A methionine on one of the target's helices stood out from the serine, asparagine and arginines nearby. The target was a bacterial PTS EIIA type-2 domain-containing protein, and the site also took in a histidine-bearing strand and an adjacent loop.

Target sequence: MILEELINPDNVLCNAHARSKKHCLQILSELLARSAGEISNEEIFSRLIERERLGCTSLDAGIAFPHCRVEGVTASSGALMKLSSPVDFDASDGEDVDIVFGLMVPVELDDNHRADINMIASSLMSQDLRAAIRAAKTSKELYQALLSQQRPANDANEEAEAGSAPQ

Starting minibinder, 71 residues: MNFTPQERRIYELLTEEGLRRMKREFHKESPEYDPFFDQVLELLRQGERRLMVRFFEVVFRLFFPDSPLFQ

Backbone model:
Amino acid sequence: MILEELINPDNVLCNAHARSKKHCLQILSELLARSAGEISNEEIFSRLIERERLGCTSLDAGIAFPHCRVEGVTASSGALMKLSSPVDFDASDGEDVDIVFGLMVPVELDDNHRADINMIASSLMSQDLRAAIRAAKTSKELYQALLSQQRPANDANEEAEAGSAPQ
Amino acid sequence: MNFTPQERRIYELLTEEGLRRMKREFHKESPEYDPFFDQVLELLRQGERRLMVRFFEVVFRLFFPDSPLFQ
Repeated sequence: MILEELINPDNVLCNAHARSKKHCLQILSELLARSAGEISNEEIFSRLIERERLGCTSLDAGIAFPHCRVEGVTASSGALMKLSSPVDFDASDGEDVDIVFGLMVPVELDDNHRADINMIASSLMSQDLRAAIRAAKTSKELYQALLSQQRPANDANEEAEAGSAPQ
Repeated sequence: MNFTPQERRIYELLTEEGLRRMKREFHKESPEYDPFFDQVLELLRQGERRLMVRFFEVVFRLFFPDSPLFQ
């Protein structure tokens, strides 16, 4: 799957105003619901909260990767928020979160879903992507930052041979 | 390092040998996990131990929510 299929430009929100982790997950559920067919934002929110209870989805460095498996979903769907004020996600490094990438996936994952999850999660480990996200001033710029991450068609094998880099 | 008990259990499993073994075992049925294990190994080599544990916990739980690691 290419990134444009995973995340709609309308699911990218720069300068999002969230008062708390719970409020942030509520806003995220509303964004994800836009591409969720008949699945309500209330169900998506419930699944996000349920996942968060198992353990914080903070990846440290101001990043959270909230996610959920939802019945009736057949394709992965993402949403990206840059928070105007960082929010306490109970992160292990003690840093508040200002980058939230939410992901909704089917209850049963196939090989393509797993590849998409790995692509997104590994991209969030990129300092260059995080810097570009933090520099964005509009939702359009924020979406373009995601697209620029996609342009290098690299994988681990190509980096070992002739100039490909793992992300 | 200030780890929760679950994070510490995960950290103790994430040696280079342990990660390479897990990668080999998962590769037998599901080679699409190779990039995940390679990213964890890269974080280990960079000395980013806390980030490595957080990345592993969050992403591996998404793949395998019922894993004994989380019991």

The binder met this surface mainly through helices 3 and 4. All structures and outcomes here were computed predictions, untested by experiment. Each mutant of the binder was made from, and compared with, the best design so far, called the incumbent.

## Positions 33 and 39

Mutating tyrosine 33 to glutamine and glutamine 39 to leucine, both in helix 3, made the design rank worse. Tyr33 had packed against and hydrogen-bonded to the target's Arg114, whereas Gln33 bonded to its Asn118. Leu39 kept the contacts with target Ser122 and Met125, so the lost tyrosine seemed the likelier cause.

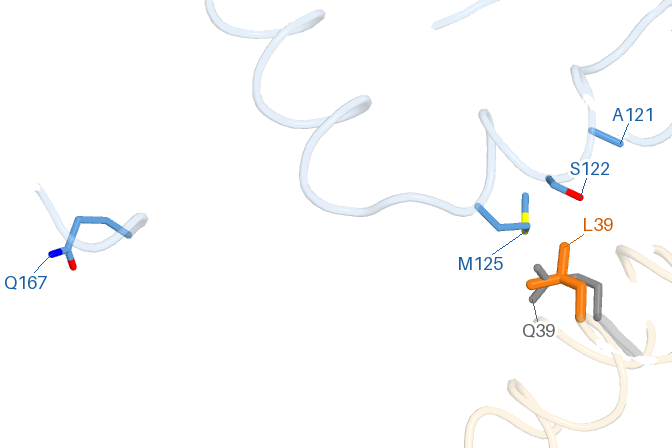
Glutamine 39 to leucine near target Ser122 and Met125, with the old side chain gray, the new one orange and target residues blue. The close-ups each come from a single predicted structure, whose polar contacts are dashed; a bond that most other predictions lack is treated as absent in the text.

## Positions 38, 55 and 57

Aspartate 38 to proline, phenylalanine 55 to aspartate and glutamate 57 to lysine together ranked far worse. Phe55 in helix 4 had covered target Ala121 and Met125, but the mutant could not be placed reliably. A charge on that nonpolar patch, or a proline within helix 3, could have been responsible.

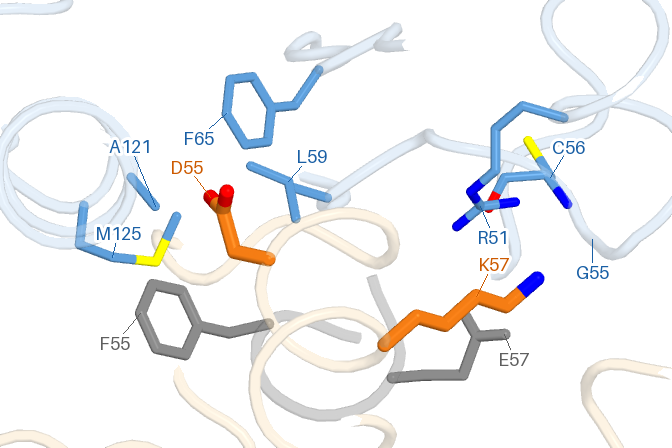
Phenylalanine 55 to aspartate and glutamate 57 to lysine, overlaid on the earlier pose, with target Cys56, Ala121 and Met125.

## Positions 42 and 51

The calculation favored glutamate 42 to lysine with leucine 51 to phenylalanine, and this mutant became the incumbent. Position 42 made no lasting contact. In helix 4, Phe51 kept leucine's contact with target Met125 and also reached Asp60 and Ala61, suggesting a benefit from spanning the target's helix and loop.

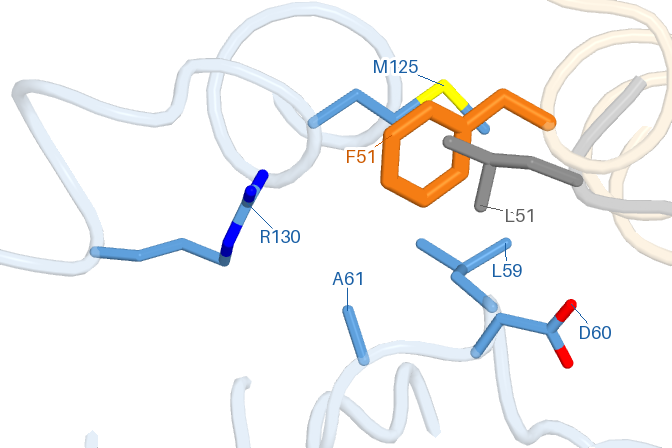
Leucine 51 to phenylalanine, with target Asp60, Ala61 and Met125.

## Positions 43, 51 and 61

A mutant combining leucine 43 to isoleucine, phenylalanine 51 to isoleucine and arginine 61 to phenylalanine was strongly disfavored. Ile43 let go of target Met125, and Ile51 touched only that methionine. Arg61 had rested on the target's Arg51 and Leu54 and bonded to the latter's backbone, all of which Phe61 lost. Any of these losses could have mattered.

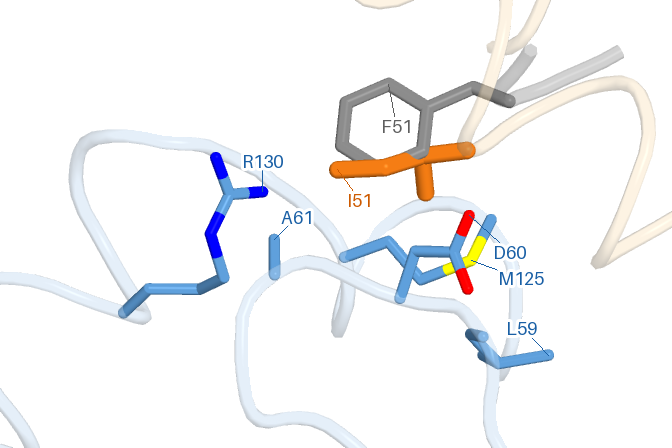
Phenylalanine 51 to isoleucine, with target Asp60, Ala61 and Met125.

## Positions 33, 36 and 57

With tyrosine 33 to valine, phenylalanine 36 to tryptophan and glutamate 57 to aspartate, the design ranked far worse. Trp36 settled against target Asn118, but Val33 no longer reached target Arg114. The binder's Arg61 also lost its packing and hydrogen bond, so the gain was apparently outweighed.

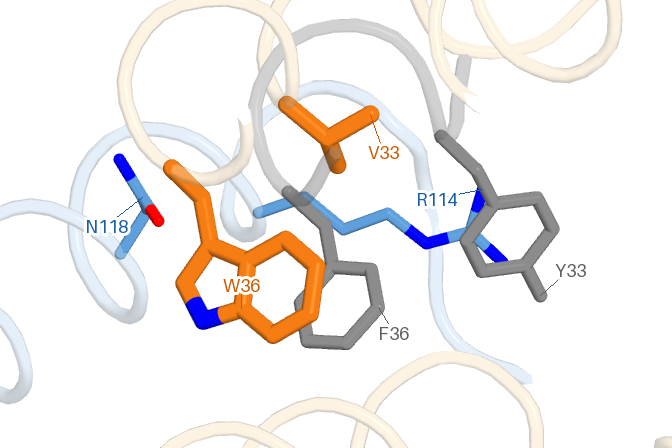
Phenylalanine 36 to tryptophan and tyrosine 33 to valine, with target Arg114 and Asn118.

## Positions 58 and 61

The calculation disfavored valine 58 to phenylalanine with arginine 61 to glutamine, both in helix 4. Phe58 added target Phe65 and His67 to valine's partners, Thr57 and Leu59. Gln61, however, gave up the target's Arg51 and Leu54, which may have cost more than the aromatic packing returned.

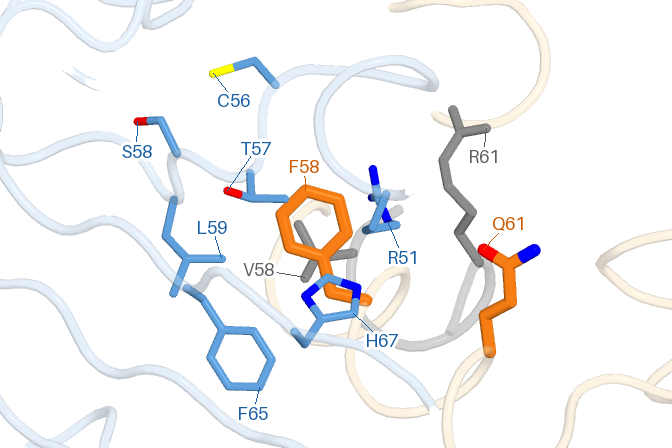
Valine 58 to phenylalanine and arginine 61 to glutamine, with target Arg51, Phe65 and His67.

## Positions 39 and 51

Glutamine 39 to methionine with phenylalanine 51 to glutamine ranked better, and both were carried forward. Met39 touched target Met125 as well as Ser122. Gln51 stayed against Met125 and exchanged the ring's loop packing for a hydrogen bond to the backbone of target Leu59. An amide plausibly suited that loop edge, though neither mutation was tested alone.

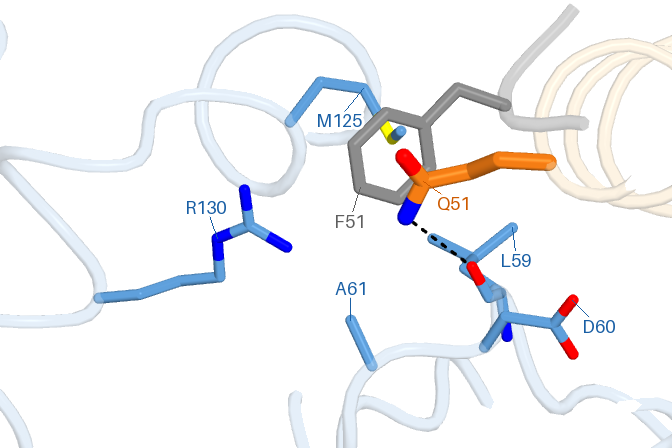
Phenylalanine 51 to glutamine, with target Leu59 and Met125.

## Position 39

On its own, methionine 39 to tryptophan ranked far worse. Trp39 kept target Ser122 but lost Met125, and the binder's Gln51 lost its hydrogen bond to the loop. The bulky, rigid ring probably could not adapt as methionine had.

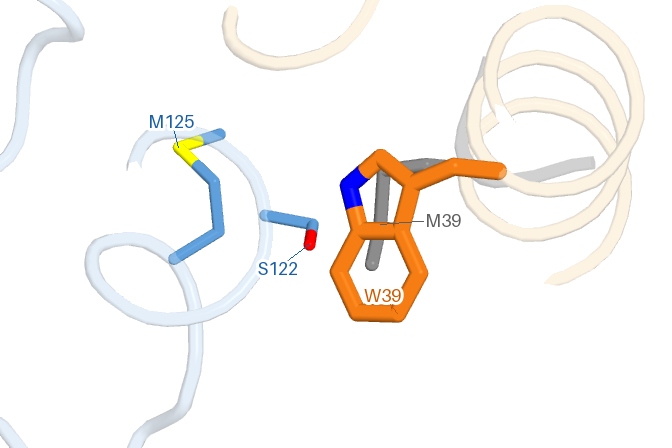
Methionine 39 to tryptophan, with target Ser122 and Met125.

## Position 48

Glutamate 48 to asparagine, in a binder loop, was favored and joined the incumbent. Neither residue held a contact with the target. Elsewhere, binder Ser30 gained a hydrogen bond to target Asp111, while binder Glu32 lost its salt bridge to target Arg114. These distant shifts gave no clear explanation.

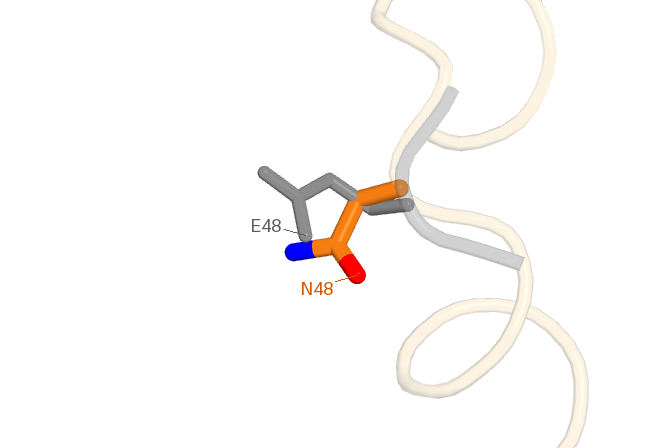
Glutamate 48 to asparagine, with no target residue near enough to show.

## Position 63

The calculation strongly disfavored phenylalanine 63 to isoleucine, at the end of helix 4. Ile63 still lay against target Arg114 and Ile117, but its backbone no longer bonded to target Arg69. The smaller, branched side chain may have seated the helix end differently.

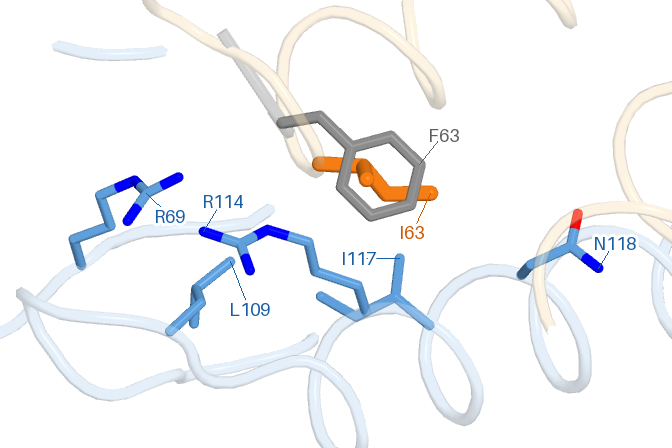
Phenylalanine 63 to isoleucine, with target Arg69, Arg114 and Ile117.

## Positions 1 and 58

Methionine 1 to asparagine with valine 58 to glutamate ranked far worse. Position 1 stayed out of the interface. Glu58 formed a salt bridge with target Arg51 and a hydrogen bond with target His67, but lost target Phe65. Stripping water from a carboxylate in this largely nonpolar spot likely cost more than the new bonds repaid.

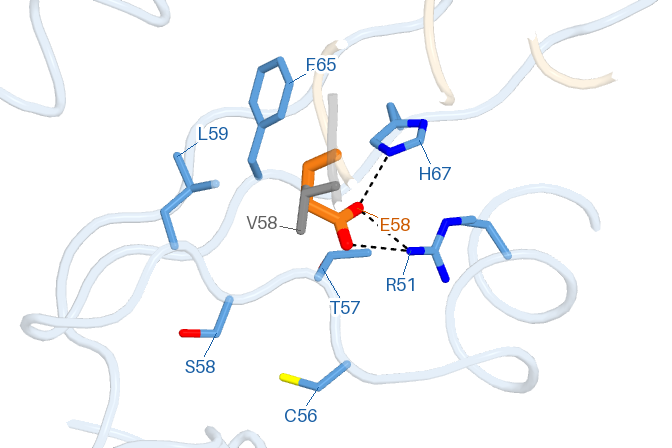
Valine 58 to glutamate, with target Arg51, Phe65 and His67.

## Positions 46 and 51

Pairing glutamine 46 to asparagine with glutamine 51 to arginine left the design ranking far worse. Position 46 had no stable target partner. The binder's new Arg51 preserved glutamine's contacts but brought a positive charge close to target Arg130, making repulsion a plausible cause.

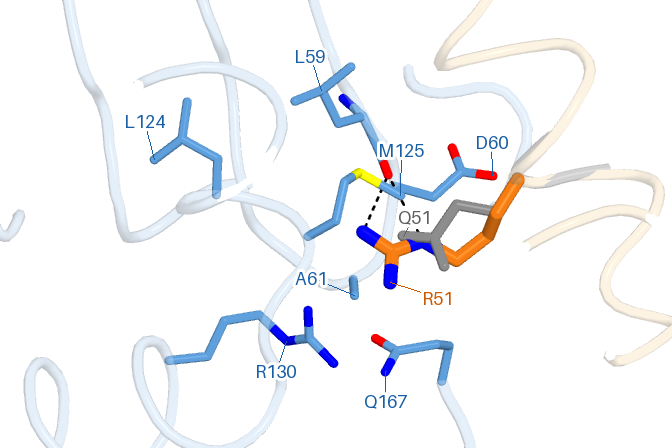
Glutamine 51 to arginine, with target Leu59, Met125 and Arg130.

## Positions 7 and 39

Glutamate 7 to histidine, in helix 1, with methionine 39 to phenylalanine was disfavored. His7 lost only a glancing contact with target Ser92, and Phe39 retained target Ser122 and Met125. Helix 3 nevertheless lost its contacts with target Asn118, perhaps shifting to accommodate the ring.

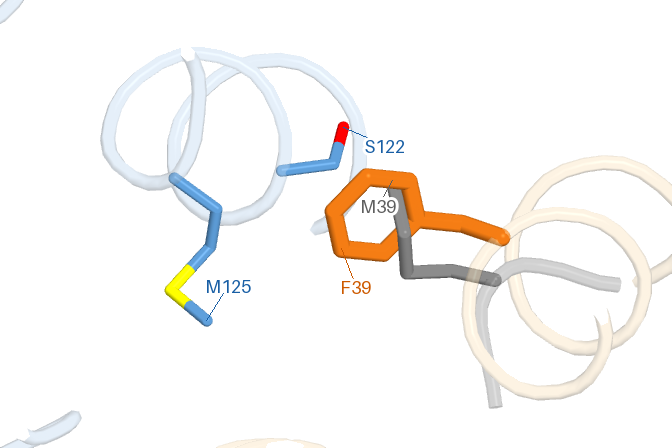
Methionine 39 to phenylalanine, with target Ser122 and Met125.

## Positions 20, 24 and 49

Arginine 20 to glutamate, arginine 24 to alanine and arginine 49 to tyrosine together ranked better, and all were kept. These positions in helices 2 and 4 made no persistent target contact before or after. The binder became less positive, but the contacts did not explain the gain.

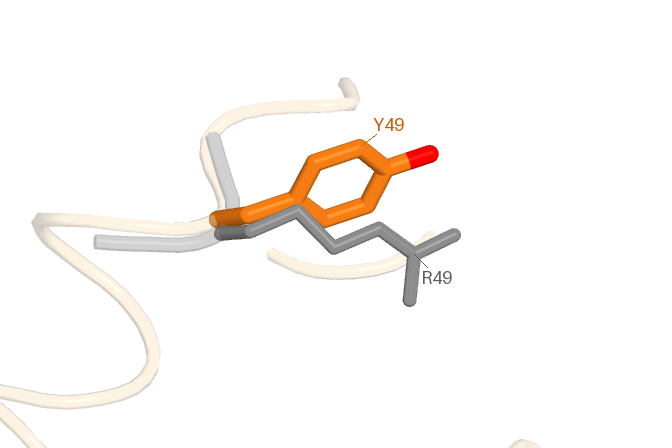
Arginine 49 to tyrosine, with no target residue near enough to show.

## Positions 32 and 62

Glutamate 32 to leucine with leucine 62 to tyrosine was heavily disfavored. In helix 3, Leu32 kept target Asp111 but lost Arg114 and Asn118. In helix 4, Tyr62 reached target Val105 and Leu109 while leaving Phe65. Either the larger ring fitted poorly or its extra contacts presumably failed to offset the losses at position 32.

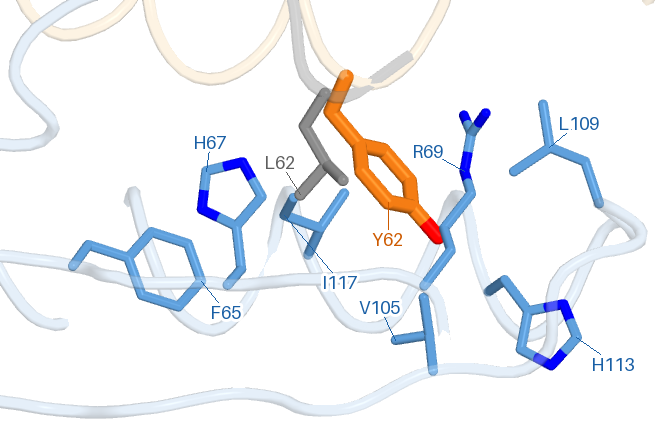
Leucine 62 to tyrosine, with target Phe65, His67, Val105 and Leu109.

## Positions 30, 33 and 38

Serine 30 to valine, tyrosine 33 to arginine and aspartate 38 to isoleucine gave a mutant that ranked far worse. None of the new residues engaged the target. The hydrogen bonds from Ser30 to target Asp111 and from Tyr33 to target Arg114 vanished, along with binder Glu32's contacts, suggesting that this edge had loosened.

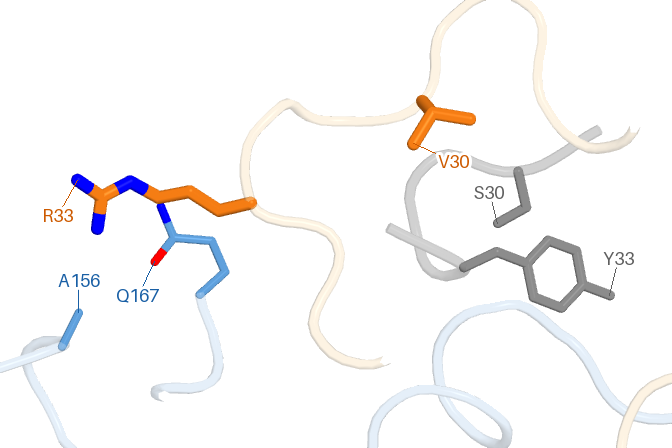
Tyrosine 33 to arginine and serine 30 to valine, with the old binder overlaid on the new pose, beside target Ala156 and Gln167.

## The resulting design

The best design overall was the incumbent that emerged from replacing arginines 20, 24 and 49, and it ranked far better than the start, with a confidently predicted interface. It carried Glu20, Ala24, Met39, Lys42, Asn48, Tyr49 and Gln51.

Final sequence: MNFTPQERRIYELLTEEGLERMKAEFHKESPEYDPFFDMVLKLLRQGNYRQMVRFFEVVFRLFFPDSPLFQ

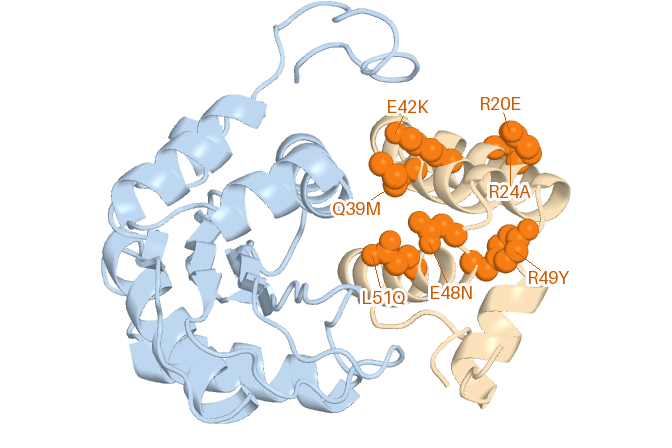
The final complex, with the target pale blue, the binder pale orange and side chains that differ from the start as orange spheres.

The predictions favored a nonpolar face on binder helix 4: Phe55 against the target's Ala121 and Met125, Val58 against its Leu59 and Phe65, and Leu62 and Phe63 around its Ile117. Beside that face, the long polar side chains of binder Gln51, Arg54 and Arg61 hydrogen-bonded to the target's backbone. On and near helix 3, the favored designs placed flexible Met39 and nonpolar Leu43 by target Ser122 and Met125, and polar Ser30, Glu32 and Tyr33 by target Asp111 and Arg114.

The clearest things to avoid in the binder were tryptophan at 39 and isoleucine at 63, each tested alone. Combined mutants also argued, less directly, against acidic residues at 55 or 58, a positive charge at 51, and replacing Tyr33 or Arg61.